A nanobody against fatty acyl-CoA reductase

The surface covered by this nanobody, on a segment of a fatty acyl-CoA reductase, comprised an N-terminal helix, a largely hydrophobic strand and the charged residues bordering them. All structures and binding effects described here were computed, and however reasonable they seem, none was measured.

Target sequence: MDLGRVQHFLQGTTILIIGATGFLAKVFLEKVLRVQPDIKKLYLLLRASNSDIASQRLQNEVIQTDLFRVLRDKWGKDFDSFISQKVVVVAGDISLENFGLENVNLQNEMLEEIDIIVNFAACTKFHER

Starting nanobody, numbered sequentially rather than by an antibody convention: DVQLVESGGGLVQPGGSLRLSCAASGRTFSKNIMGWFRQAPGKAREFVVAISRKGGTDDAVSLEGRFTISRDNAKNTVYLQINSLRPEDTAVYYCASIYIIISVDDIAVSDVDYWGQGTLVTVSS

This is the structural model for those sequences.
Amino acid sequence: MDLGRVQHFLQGTTILIIGATGFLAKVFLEKVLRVQPDIKKLYLLLRASNSDIASQRLQNEVIQTDLFRVLRDKWGKDFDSFISQKVVVVAGDISLENFGLENVNLQNEMLEEIDIIVNFAACTKFHER
Amino acid sequence: DVQLVESGGGLVQPGGSLRLSCAASGRTFSKNIMGWFRQAPGKAREFVVAISRKGGTDDAVSLEGRFTISRDNAKNTVYLQINSLRPEDTAVYYCASIYIIISVDDIAVSDVDYWGQGTLVTVSS
């Protein structure tokens, strides 16, 4: 995706990312945060037994990786604050009713805020290059 | 579900302007990405322009900014302003509603969940 072209499109939007532990989803997340820091919010649906484990997966598998090095360097001491402001990790599963979410208030807030859903779990086009 | 009805197509002269409308009904218009695609005779349907729920826009680079999308959530209507019309702009123009983007490169036909019937724009040479 050429996010330089879509930068204005994403301003102020709330995005739900499904399949967020896959490589392509991580690339998308890093690129959006780098080129459109005025995104409102990104919800990341991660399969995990609870929100604490989902948060650990975000840290270990996504934002602390080398893929996010440029973004960490850009924000410096403000990186953790930027991530906590923009990224909300949700422990759930797309195959379950209501994504398997336990918290009714969180489910309602998410449904009311989301402008765009991006599903990397079903995408096969990236393997055809 | 969602119904989309385009209007405003017709015959125009080169260099002219035209405004297309797309009236939406059904499920929540204000929560969808809305867009315009077009299909010229003998060609594949191609992306023209899109607008997010919050009003951010994306347009095809090859169209040189001549196509402007806007939305009026109170009227559940999306508009396409086409300026400096050229004969190669002759096409059926389709309103589109999109829930999910699965392509990281471009907004494509495969991303569209609901299509309108289309409205024909003819630019005389």

At the outset, nanobody residues I33, S52, D58 and I101 gathered around F9 of the target helix. In CDR2, R53 formed a salt bridge with target D115, while in CDR3 the backbone of I101 hydrogen-bonded to that of target I117 in the strand. Each mutant was made from, and compared with, the best design so far, called the reference.

The first substitution was I to L at position 101, where isoleucine lay against target F9 and I116. The mutant ranked about the same and was not kept. Leucine gave up that packing but added a backbone hydrogen bond to target N119, and new contacts appeared in CDR1 and CDR2, so gains and losses may have cancelled.

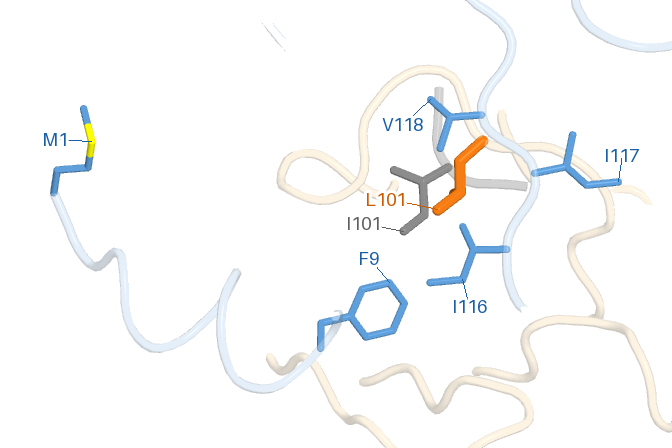
I to L at position 101, with the old side chain gray, the new one orange, and target residues including F9, I116 and I117 blue. Dashes in these pictures mark polar contacts in a single prediction; the discussion ignores those that don't recur across predictions.

In CDR1, K to Y at position 31 replaced a lysine that grazed target E112. Predicted affinity fell. The mutant could not be placed reliably on the target, though losing a positive charge beside a glutamate is a plausible cause.

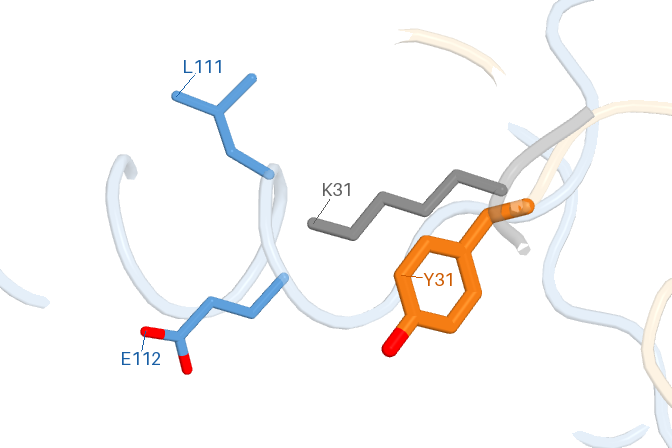
K to Y at position 31, overlaid on the reference pose beside target L111 and E112.

D to V at position 105 altered a CDR3 aspartate that only brushed target M1. The ranking held level, and the reference stood. Valine made the same marginal contact, suggesting that neither side chain contributed much.

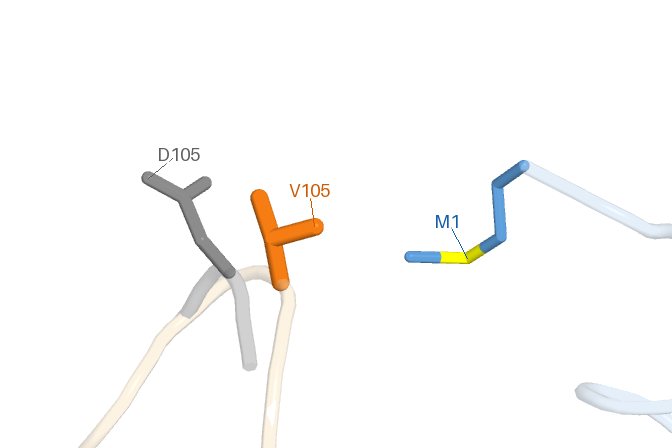
D to V at position 105 near target M1, with the reference overlaid on the mutant's pose.

G to D at position 56 added a side chain where CDR2 passed lightly over target H8 and F9. This mutant ranked worse. No dependable pose emerged; the aspartate may have crowded the helix or restricted the loop's shape.

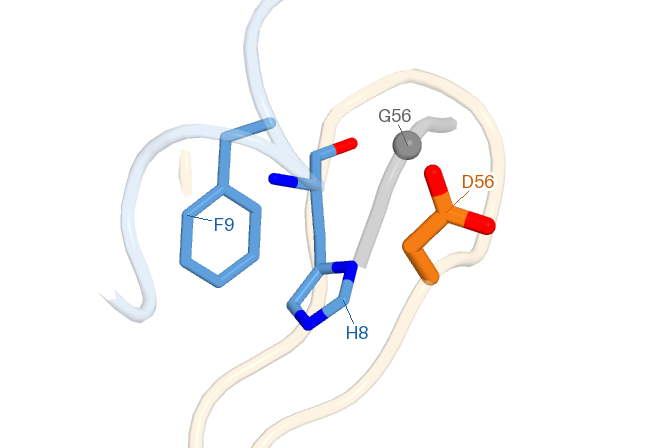
G to D at position 56, beside target H8 and F9.

Nearby, K to R at position 54 exchanged a lysine that rested on target G12, close to the like charge of target K40. Predicted affinity dropped, and the binding geometry became uncertain. Since the charge was conserved, the bulkier guanidinium group may have been at fault.

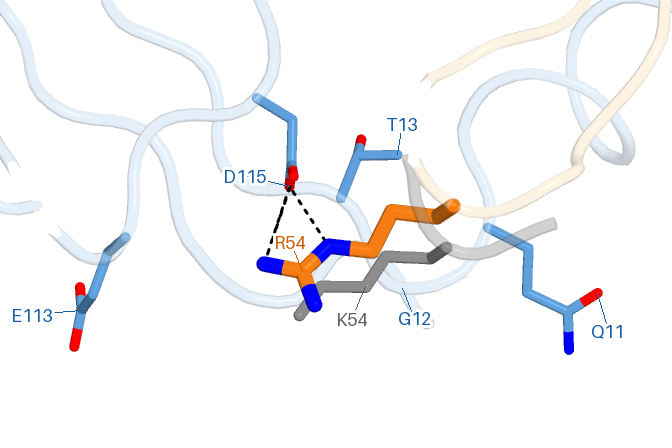
K to R at position 54, with target G12, E113 and D115 among the residues drawn.

I to T at position 102 changed a CDR3 residue that had no consistent contact with the target. The mutant ranked far better and became the reference. Threonine itself only skimmed target V118, N119, F120 and A122, but the pose shifted. Nanobody I101 gained packing on target V118 and a backbone hydrogen bond to target N119, and nanobody V104 reached target F28. In exchange, nanobody I33 and S52 lost their packing on target F9, as did R53 on target D115. A smaller, more polar residue that kept the β-branching suited to extended backbones probably let CDR3 pair more closely with the strand.

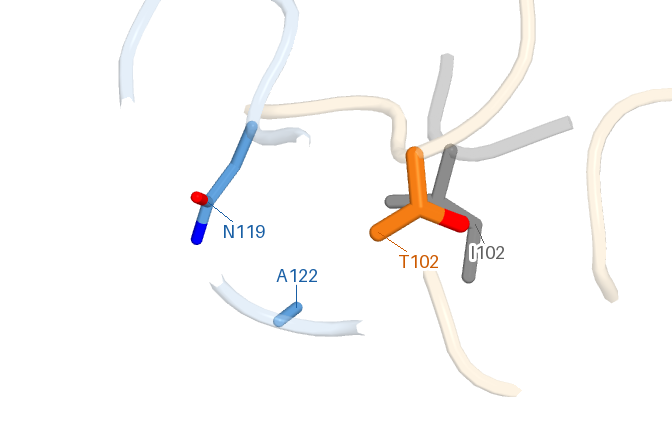
I to T at position 102, beside target N119 and A122.

In this background, I to E at position 100 put a charge where isoleucine had leaned on target I117 and N119. Predicted affinity was essentially unchanged, and isoleucine stayed. Glutamate lay against target I117, K125 and F126 and hydrogen-bonded to target N119 and the backbone of F126 and H127, while CDR2 regained some contacts. The cost of stripping water from a carboxylate may have offset these additions.

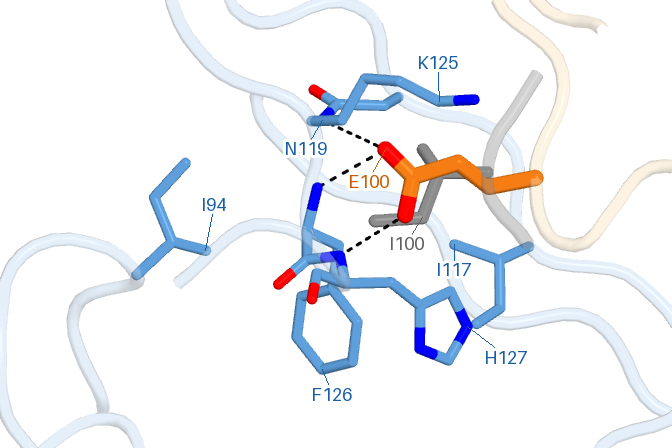
I to E at position 100, with target I117, N119, K125, F126 and H127.

G to D at position 56 was then made in the T102 reference, where glycine still grazed target H8 and F9. It ranked far worse and again gave no trustworthy pose. The shifted interface was evidently no more accommodating to aspartate.

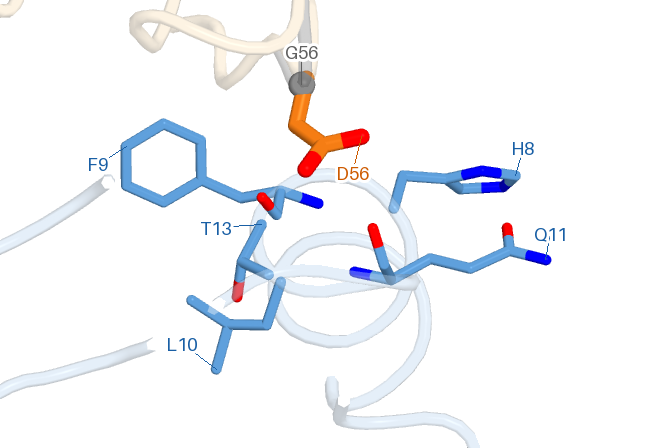
G to D at position 56, overlaid on the reference pose near target H8, F9 and Q11.

G to Y at position 56 set an aromatic ring at the same light contact with target H8 and F9. Predicted affinity fell steeply, with no reliable placement. As tyrosine is neutral, charge alone seemed unlikely to explain this position's sensitivity.

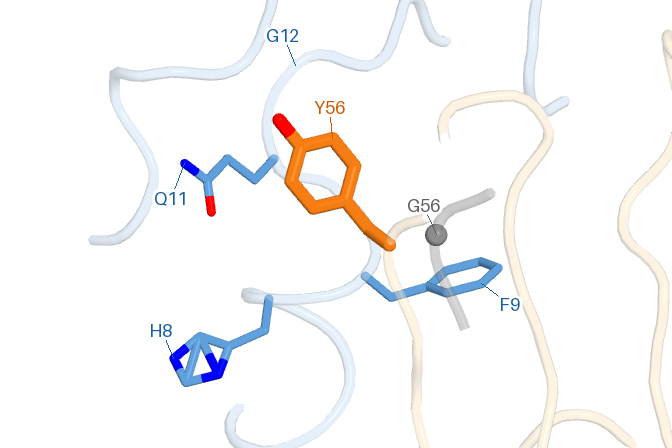
G to Y at position 56, beside target H8, F9, Q11 and G12.

G to F at position 56 presented those two target residues with a ring lacking the hydroxyl. This mutant also ranked far worse, and its pose was unresolved. Acidic, polar aromatic and nonpolar replacements had all fared poorly, suggesting a need for glycine's small size or backbone freedom.

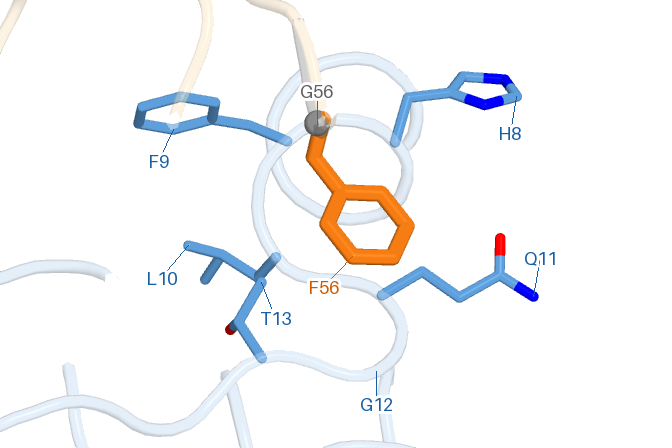
G to F at position 56, overlaid on the reference pose along target H8 to T13.

Elsewhere in CDR2, S to N at position 52 lengthened a serine that sat against target I116. Predicted affinity rose, and the substitution was carried forward. Asparagine kept that contact, packed against target F9 and hydrogen-bonded to its backbone. Nanobody I33 returned to target F9, while R53 regained its packing on target D115 and bonded to the backbone of target E113. The amide's longer reach probably bridged helix and strand and steadied the loop.

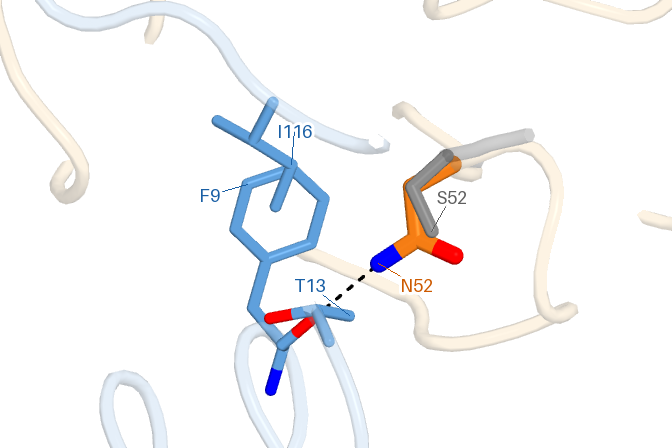
S to N at position 52, among target F9, T13 and I116.

Y to L at position 99 removed a CDR3 ring that scarcely reached target I117. The mutant ranked alongside the reference and was set aside. Leucine touched the same residue just as lightly, so the ring appeared dispensable for this interface.

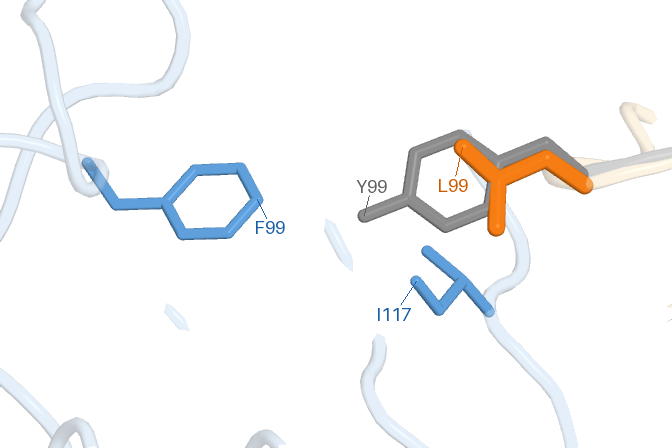
Y to L at position 99, near target F99 and I117.

D to A at position 59 trimmed a CDR2 residue whose backbone hydrogen-bonded to target R5. There was no appreciable change in rank, and aspartate was retained. The bond persisted with alanine, as expected of a main-chain contact.

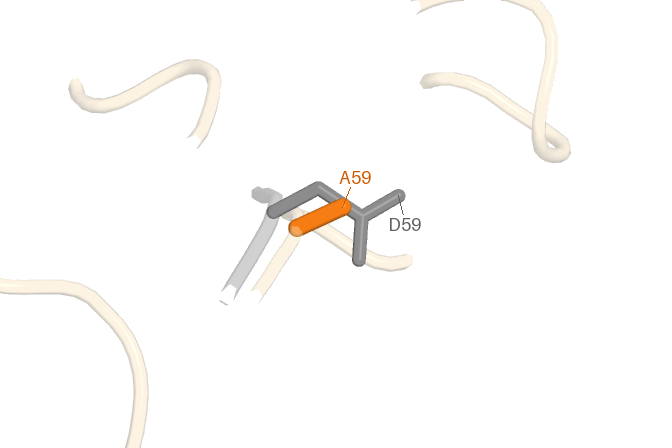
D to A at position 59, with no target residue near enough to draw.

D to N at position 59 gave the same residue, with its backbone bond to target R5, a neutral amide. Predicted affinity again held steady, leaving the reference in place. The bond survived here too, reinforcing the inference that this side chain mattered little.

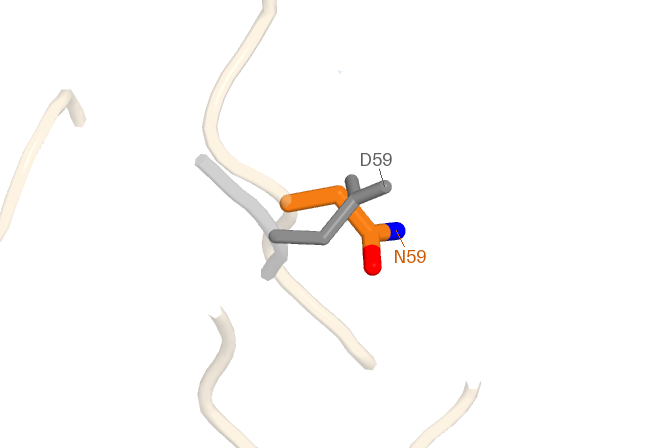
D to N at position 59, with no target residue within drawing range.

D to L at position 58 replaced a CDR2 aspartate that, in the reference, formed a salt bridge with target R5 and lay against target F9. The mutant ranked better and was adopted. Leucine packed against both residues, and nanobody V104 gained contact with target V6, although the salt bridges from nanobody D58 and D106 to target R5 were lost. Covering the phenyl ring and the arginine's aliphatic stem was probably worth more than those ion pairs.

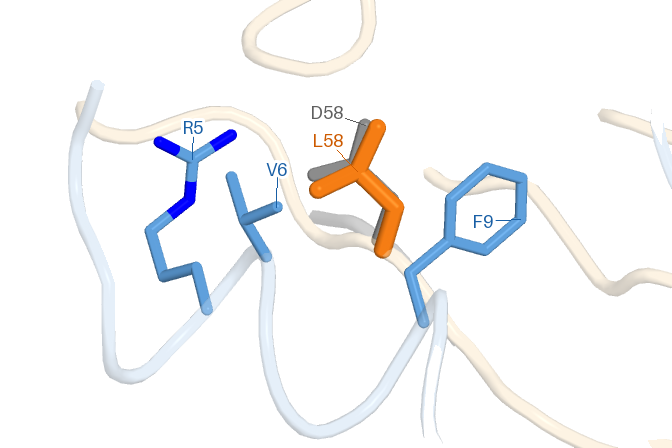
D to L at position 58, beside target R5, V6 and F9.

The best design thus combined I to T at position 102, S to N at position 52 and D to L at position 58. It ranked far better than the start, and its interface was predicted with confidence.

Final nanobody: DVQLVESGGGLVQPGGSLRLSCAASGRTFSKNIMGWFRQAPGKAREFVVAINRKGGTLDAVSLEGRFTISRDNAKNTVYLQINSLRPEDTAVYYCASIYIITSVDDIAVSDVDYWGQGTLVTVSS

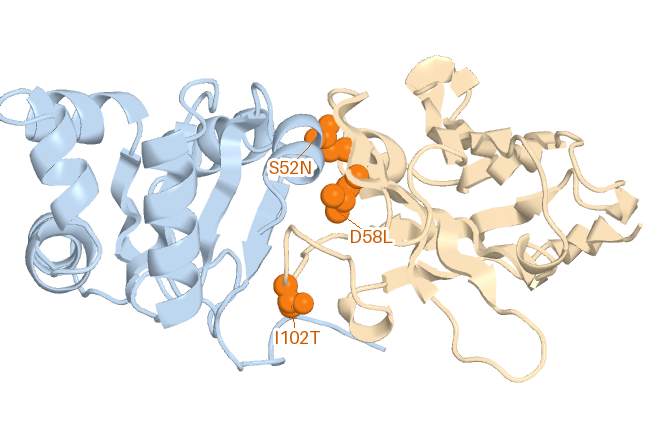
The final complex, with the target pale blue, the nanobody pale orange and the side chains that differ from the start as orange spheres.

The predictions favored a binder that held both helix and strand. Along the strand, this meant backbone pairing of nanobody I101 with target I117 and N119, supported by threonine rather than isoleucine at position 102 and by nonpolar V104 against target V6, F28 and V118. Around target F9, it meant aliphatic side chains at nanobody positions 33 and 58, a hydrogen-bonding amide at 52 and a backbone bond from T57. At the acidic border, the final model placed positive side chains, pairing nanobody K31 with target E112, and R53 and K54 with target D115.

The predictions disfavored replacing nanobody G56, and likewise tyrosine at position 31 or arginine at 54. They were indifferent to the substitutions tried at positions 59, 99, 100, 101 and 105, even those that added hydrogen bonds.